# Reshaping a nanobody against a Pam3 gp18 domain protein

The target is a cyanophage baseplate Pam3 plug gp18 domain-containing protein from Acetobacteraceae.

Target sequence: MIQIPLIPTPSQTMNVVLNQQSYRLDLYQRSTGLYLNLWRNSAMIVSGALCQNKNPIIHASYLGIGGDLLFIDTLGNDDPRYDGLGSRFILVFIAAGEKQ

Starting nanobody, numbered sequentially like the target: QVKLEESGGGLVQAGGSLRLSCAASGRTLSNLAMGWFRQTPGKERELVAAINTSTGLTHYADSVKGRFTISRDNAKSTVYLQMNSLKPEDTAVYYCAANDLFSLTPYWGPGTQVTVSS

This is the structural model for those sequences.
Amino acid sequence: MIQIPLIPTPSQTMNVVLNQQSYRLDLYQRSTGLYLNLWRNSAMIVSGALCQNKNPIIHASYLGIGGDLLFIDTLGNDDPRYDGLGSRFILVFIAAGEKQ
Amino acid sequence: QVKLEESGGGLVQAGGSLRLSCAASGRTLSNLAMGWFRQTPGKERELVAAINTSTGLTHYADSVKGRFTISRDNAKSTVYLQMNSLKPEDTAVYYCAANDLFSLTPYWGPGTQVTVSS
Repeated sequence: MIQIPLIPTPSQTMNVVLNQQSYRLDLYQRSTGLYLNLWRNSAMIVSGALCQNKNPIIHASYLGIGGDLLFIDTLGNDDPRYDGLGSRFILVFIAAGEKQ
Repeated sequence: QVKLEESGGGLVQAGGSLRLSCAASGRTLSNLAMGWFRQTPGKERELVAAINTSTGLTHYADSVKGRFTISRDNAKSTVYLQMNSLKPEDTAVYYCAANDLFSLTPYWGPGTQVTVSS
């Protein structure tokens, strides 16, 4: 399990290494929730996924990643919101061989 | 084994200040999400503030932004909640909570009473 460092802003983009591969990750807050894009090189492999507590983000959208991304509310049971990123709400990558 | 113990609660007049402490025993303050919840009779616990003990990043409930500050002293294994400009609505039992970010194991303190008189 790998924790992806986040900052508490309404919008952020970062490069992340997941299973030895580089991806670009966008997070952006809307009135309806926090949303995630995932890019492999110039291709968007996950587009506008709604981020929910303990709900896998990728599923079968891109099997080449070899795992999934998951938000955790560490202190409650709410869906993530930008102002709690990196403290209350954490983003983790769980490799396909790990139990969850 | 991690034990959390709150202190610093009490009676204060509206507009006053209190500082709550949450001492953690049994480990260092690393890789924890720690925070404060409060509960009034007949209501569910609500999050007040949270801190990532490794990064120092914080989160606050809207009702306390600008009035409350969460901080940490890793050398003392202690997290603080500085409560300023207190209102009668802040009256509650305040609970310290933690989650081990490696094992995702939650811990709770027994709580401390804060009473704000008008």

All structures and effects on binding described here come from a prediction model, not from experiments.

## The three CDRs around target T74 and L75

The first mutant combines A33M, L57T, L101F and L104K. In the starting nanobody, our initial reference, A33 rests on target T74, L57 on target P8 and G86, and L101 on target T74 and I90, while L104 grazes target I72 and I90. Predicted affinity decreases sharply, and the model cannot place the binder with confidence. Crowding near target T74 or a charge beside the isoleucines could be responsible, but the four changes cannot be separated.

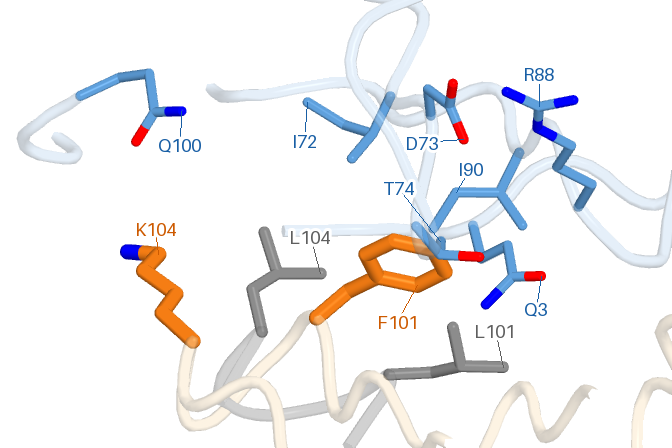
L101F and L104K are overlaid on the reference pose near target I72, T74 and I90, with old side chains gray, new ones orange and target residues blue. Only one of the repeated predictions is pictured each time, with dashes for its possible hydrogen bonds; only those that persist from model to model count as bonds in the text.

A33Y and A97F replace two binder alanines, the first lying against target T74 and the second just reaching target L75. The result is a large predicted loss, with no reliable pose. There may be too little room here for two aromatic rings.

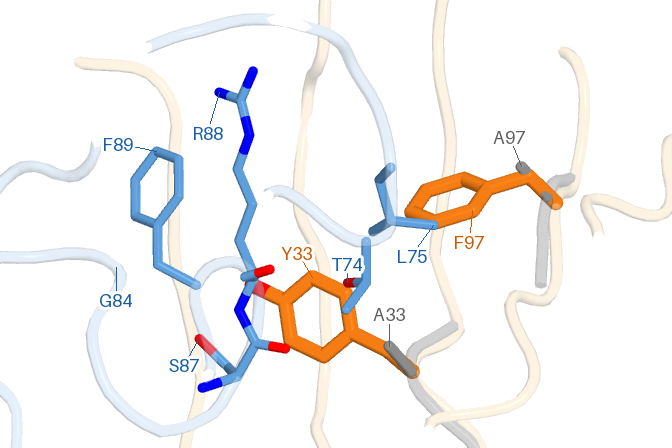
A33Y and A97F are overlaid on the reference pose beside target T74, L75 and S87.

Next come A50P and A98M. Both alanines lightly touch target L75, and A50 also skims target S87 and R88. By the model, this mutant is much less likely to bind, and its placement is uncertain. Proline removes a backbone hydrogen-bond donor and methionine adds bulk, so either could disturb the nanobody's own strands.

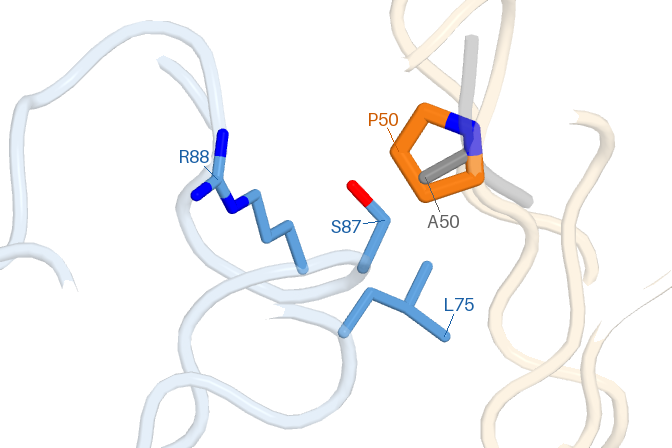
A50P is shown with target L75, S87 and R88.

The following mutant carries N52L, T58S, N99K and L104G. Binder N52 hydrogen-bonds to the backbone of target G86 and touches target S87, while N99 sits against target T74 and bonds to its backbone. Binder T58 brushes target D83 and S87, and L104 brushes target I72 and I90. The predicted effect is strongly negative, and no trustworthy complex emerges. I suspect the replacement of the hydrogen-bonding asparagines, although neither is tested alone here.

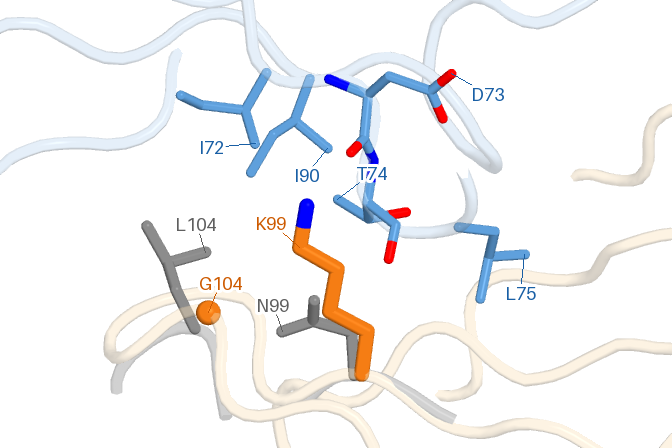
N99K and L104G are overlaid on the reference pose near target I72, T74 and I90.

T58F enlarges a residue that only skims target D83 and S87, and L101G strips the side chain that lies on target T74 and I90. Predicted affinity falls steeply, leaving the pose unresolved. Glycine gives up nonpolar contact and may loosen CDR3, though the new ring in CDR2 could also be at fault.

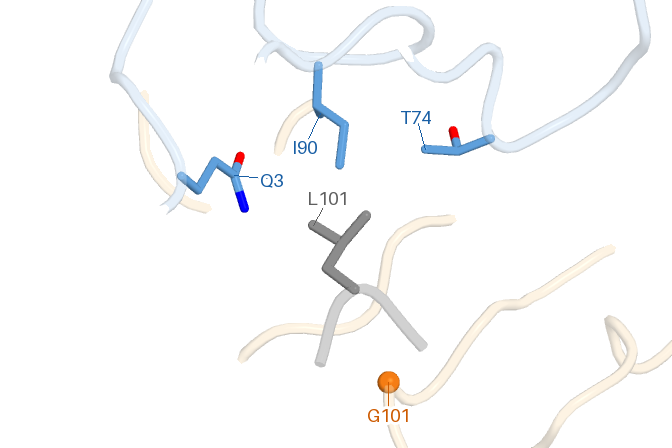
L101G is overlaid on the reference pose beside target Q3, T74 and I90.

## CDR1 and its surroundings

A33I comes with M34V, S54G and F102L. Binder A33 contacts target T74, M34 grazes target L75, F102 grazes target M1, and S54 makes no consistent contact. Predicted affinity increases, and this mutant becomes the reference.

Binder I33 now spans target T74, L75 and S87. V34 still grazes target L75, while G54 and L102 have no regular partner. Binder L47 loses its packing against target L75, as does L101 against target T74. The broader reach of isoleucine is an attractive explanation for the gain, but any of the four changes may contribute.

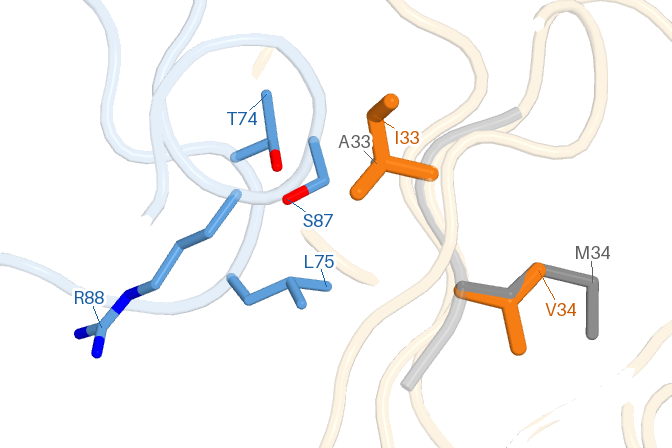
A33I and M34V are shown with target T74, L75, S87 and R88.

I33L alone swaps the residue on target T74, L75 and S87 for its isomer. The model returns a large loss and no dependable pose. The two side chains have the same size and similar hydrophobicity, so shape probably matters. Isoleucine branches next to the backbone, whereas leucine branches one carbon farther out, where it may not fit.

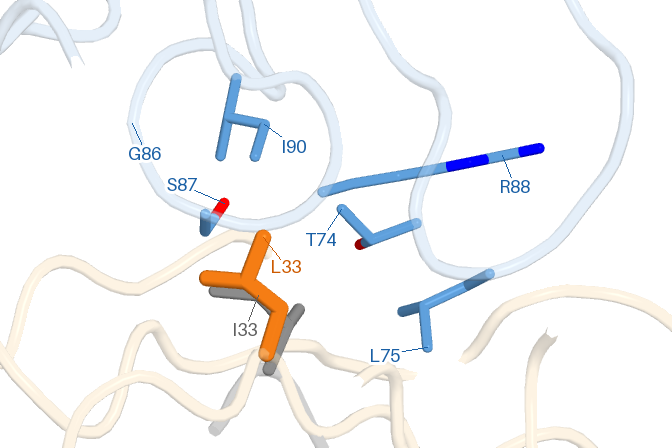
I33L is shown among target T74, L75, S87 and R88.

N31Y changes a CDR1 residue that has no lasting contact with the target. There is a predicted gain, and Y31 is carried into the reference. The tyrosine does not engage the target either, so the contacts do not explain this result.

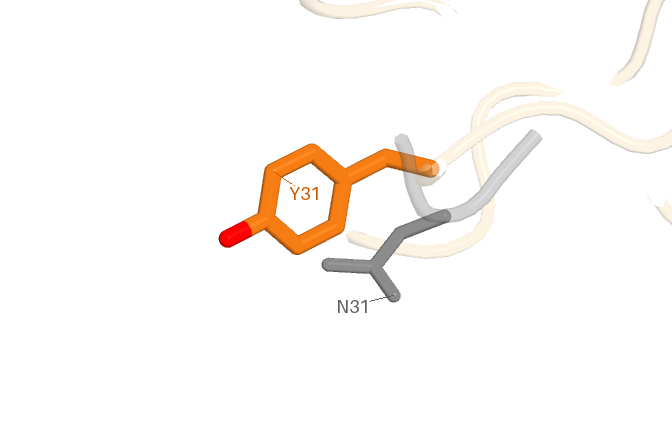
N31Y is shown, with no target residue close enough to draw.

Y31D then puts an acid in place of that noncontacting ring. Predicted affinity is essentially unchanged, and the reference keeps Y31. Aspartate also stays clear of the target. Since such different side chains do about equally well, the earlier gain is unlikely to depend on aromatic chemistry.

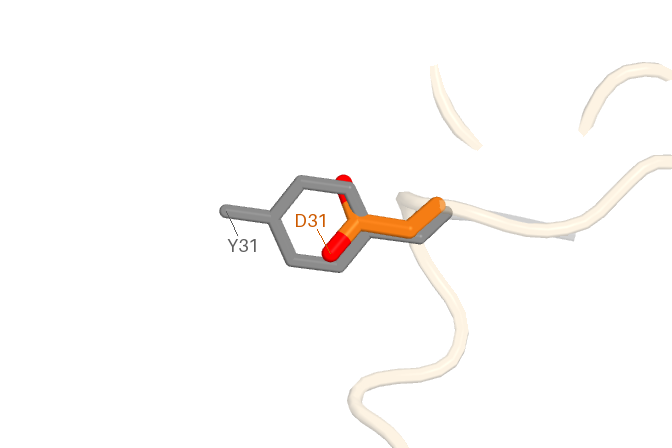
Y31D is shown, with no target residue in drawing range.

## The faces that meet target G86, T74 and L75

L57F and N99D alter the leucine that covers target P8 and G86 and the asparagine that bonds to the backbone of target T74. This mutant is far less likely to bind, by the model. It adopts a different pose, in which F57 has no stable contact and D99 forms a salt bridge with target K54. Aspartate lacks the side-chain donor of asparagine, which may help undo the original arrangement, though F57 could share the blame. The new salt bridge evidently does not compensate.

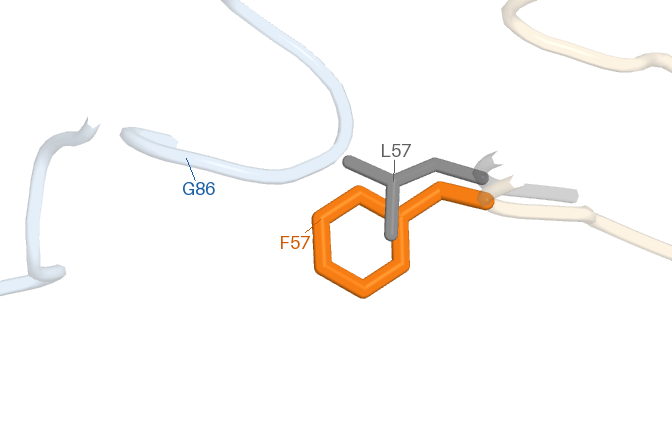
L57F is shown near target G86, with the old binder laid onto the new pose.

The next pair is I33T and L101Y. Binder I33 lies across target T74, L75 and S87, while L101 by now only brushes target M1, Q3, T74 and I90. Together the changes bring a large predicted loss. T33 retains target T74 and L75 but not S87, Y101 leans on target I90, and binder L104 loses a contact it had with target M1. Threonine keeps the branching of isoleucine with less nonpolar surface, which may be insufficient, and the tyrosine may also unsettle CDR3.

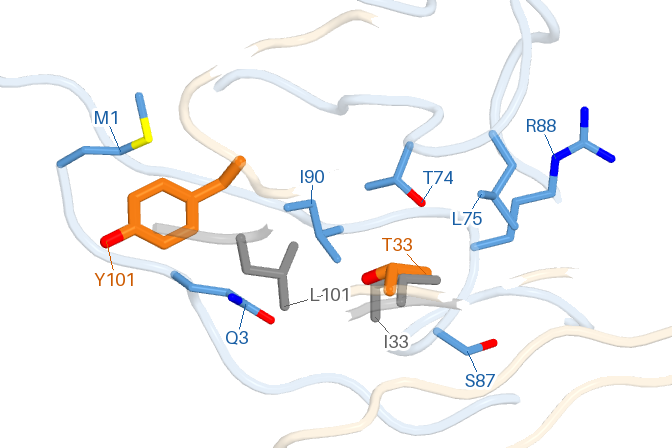
I33T and L101Y are shown with target M1, T74, L75, S87 and I90.

A97R puts a long, charged side chain where alanine only just reaches target L75. The predicted effect is negative, and large. Yet R97 hydrogen-bonds to the backbone of target T74 and presses against target L75, and binder L47 regains its contact with that leucine. Confining a charge beside a hydrophobic residue probably costs more than these contacts return.

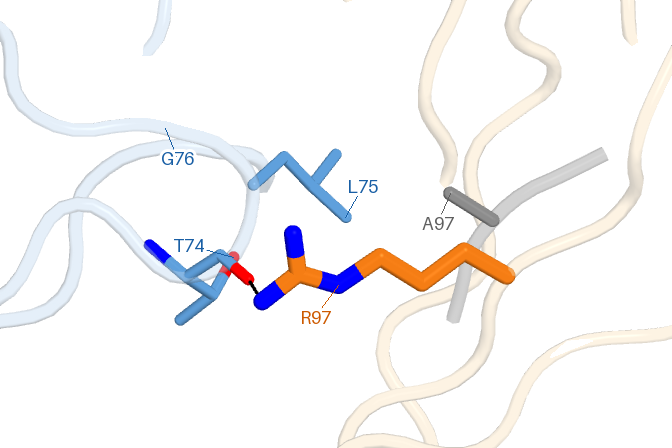
A97R is shown with target T74, L75 and G76.

G35L adds a side chain to a binder glycine in slight contact with target L75. Predicted affinity decreases greatly. The pose shifts and L35 merely grazes target T74, while binder I33 loses target L75 and S87 and binder L47 loses target R88. The glycine seems to leave space for the target to seat, so filling it displaces the neighbouring contacts.

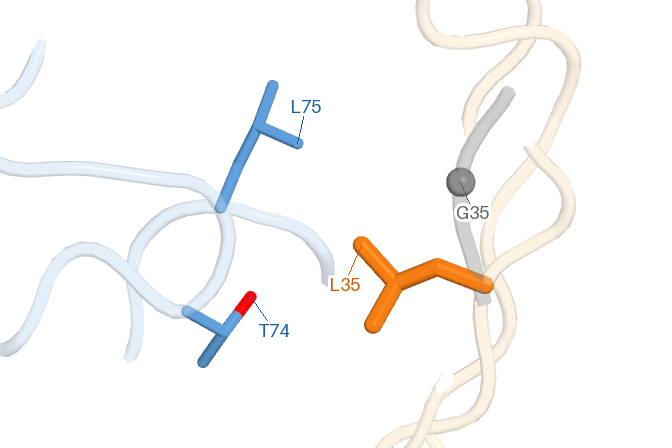
G35L is shown beside target T74 and L75.

H59K replaces the histidine that bonds to the backbone of target D83 and nestles against target D83 and G84. The model predicts a heavy loss and finds no convincing pose. Lysine might seem a natural partner for aspartate, but the existing hydrogen bond is to the main chain. A flexible amine probably cannot reproduce the geometry and flat packing surface of the ring.

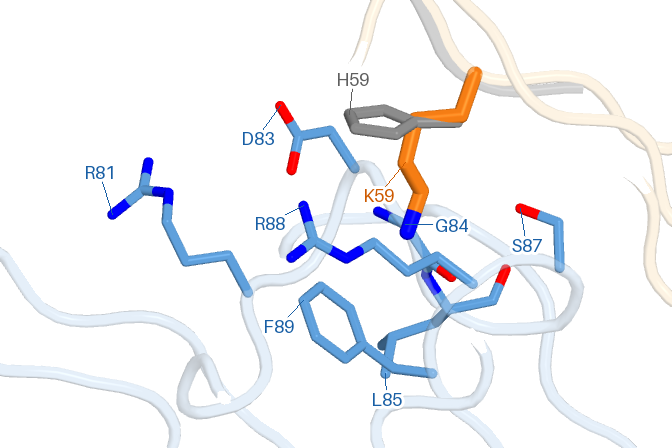
H59K is overlaid on the reference pose near target D83, G84 and R88.

## CDR3 and the supporting positions

I33A is combined with L101G, L102Y and S103T. Binder I33 contacts target T74, L75 and S87, L101 skims target M1, Q3, T74 and I90, and the other two make no persistent contact. Binding becomes much less likely, by the model, with no well-defined pose. Alanine at 33 supported a pose in the starting nanobody, so its smaller surface may be only part of the problem. A more flexible CDR3 could add to it.

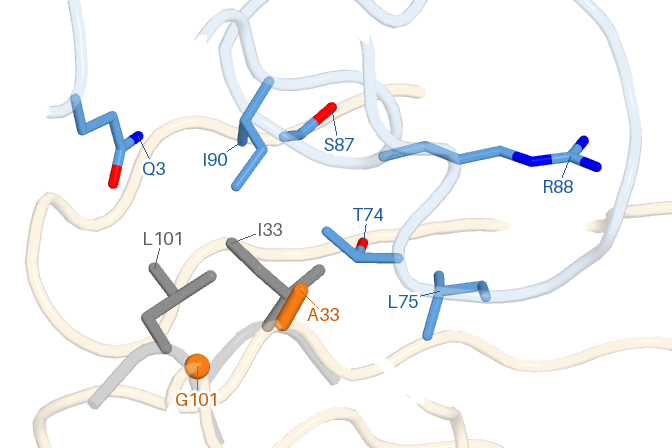
I33A and L101G are shown with target T74, L75, S87 and I90.

N99T and P106L both fall in CDR3. Binder N99 touches target T74 and bonds to its backbone, whereas P106 has no regular target partner. The predicted effect is positive, and both changes enter the reference. T99 preserves the hydrogen bond and the packing, and L106 now brushes target T74 and L75. Leucine may add a little hydrophobic cover, or removing proline may let the loop settle differently.

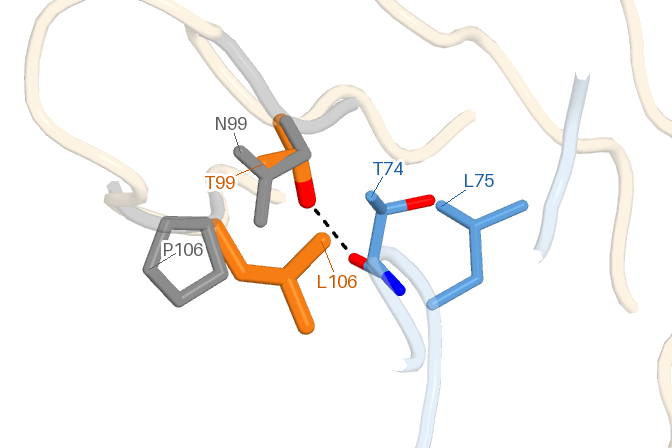
N99T and P106L are shown with target T74 and L75.

I51D changes a CDR2 residue in only glancing contact with target S87. A large predicted loss follows, and the model no longer settles on a pose. This isoleucine usually points into a nanobody's core, so I would infer that a charge there disturbs the support for CDR2.

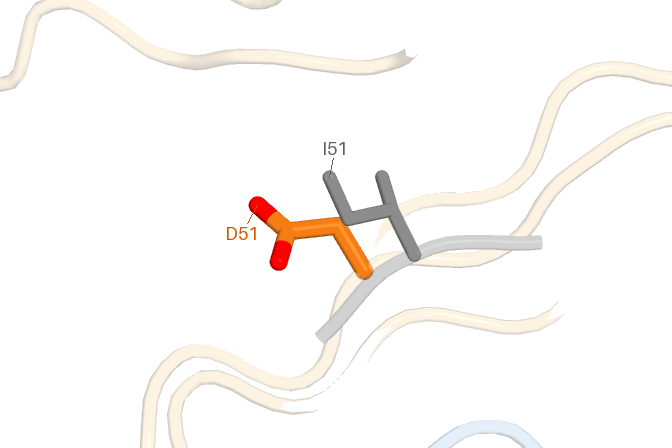
I51D is shown, with no target residue near enough to include.

T99N restores asparagine where threonine contacts target T74 and bonds to its backbone. Predicted affinity stays about level, and T99 remains in the reference. Asparagine makes the same interactions, so either small, neutral polar residue appears to serve. With L106 still present, this points to P106L as the source of the earlier pair's gain.

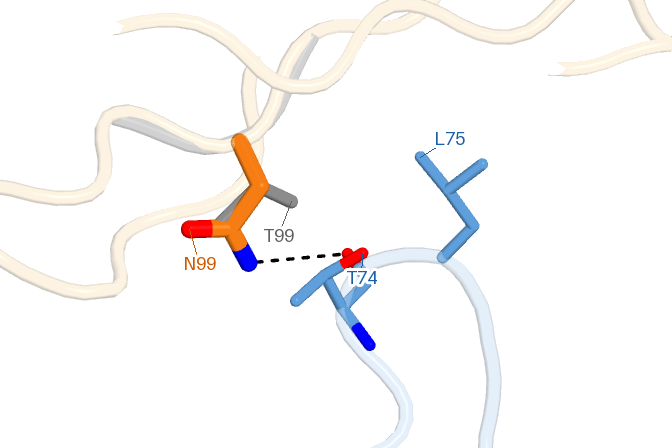
T99N is shown against target T74 and L75.

Another mutant pairs T99N, at the same target T74 contact, with T28A, at a CDR1 position that does not engage the target. The predicted effect is neutral, so the reference stands. N99 keeps the hydrogen bond, A28 stays out of contact, and binder L106 now rests more fully on target L75, without an evident benefit.

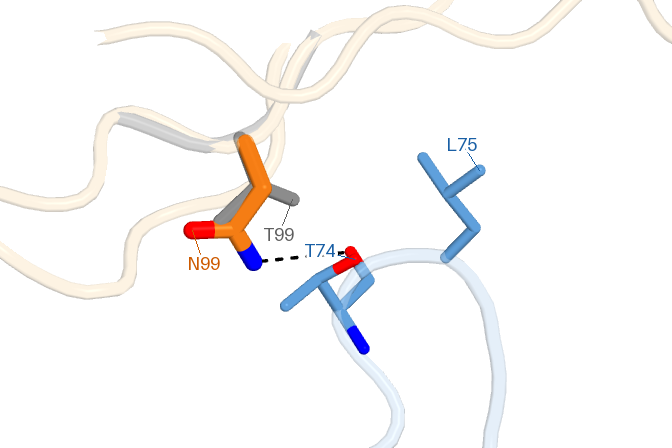
T99N is shown alongside target T74 and L75.

## The assembled interface

The best design is the reference established by N99T and P106L, which also carries N31Y, A33I, M34V, S54G and F102L. It shows a large predicted gain over the starting nanobody, and the model is confident in its interface.

Final sequence: QVKLEESGGGLVQAGGSLRLSCAASGRTLSYLIVGWFRQTPGKERELVAAINTGTGLTHYADSVKGRFTISRDNAKSTVYLQMNSLKPEDTAVYYCAATDLLSLTLYWGPGTQVTVSS

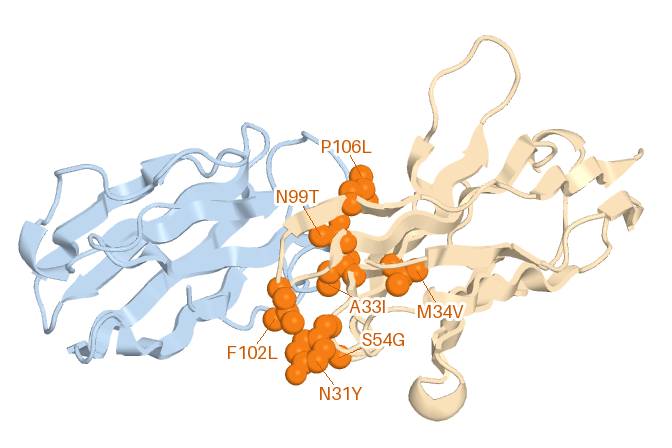
The final complex has the target in pale blue and the binder in pale orange, with side chains that differ from the start as orange spheres.

## What the target wants from a binder

The predictions favor close nonpolar packing around target T74 and L75. Binder I33 covers both and reaches target S87, and leucine does not substitute for it. Binder F37 meets target L75, and leucine is favored over proline at nearby binder position 106. Further packing comes from binder L47 on target R88, L57 on target P8 and G86, and L104 on target M1 and I72, although these are not tested individually.

The model also favors hydrogen bonds from neutral polar residues to the target's backbone: binder N52 to target G86, H59 to target D83, and threonine or asparagine at 99 to target T74. Binder H59 also lies against target G84 and R88, and is best left as histidine.

On these predictions, avoid bulk at binder G35, arginine at A97, aspartate at I51 and lysine at H59. Replacing binder L101 is also suspect, though it always fails in company with other changes. There is more freedom away from the contact surface, where the model accepts tyrosine or aspartate at binder position 31 and threonine or alanine at 28.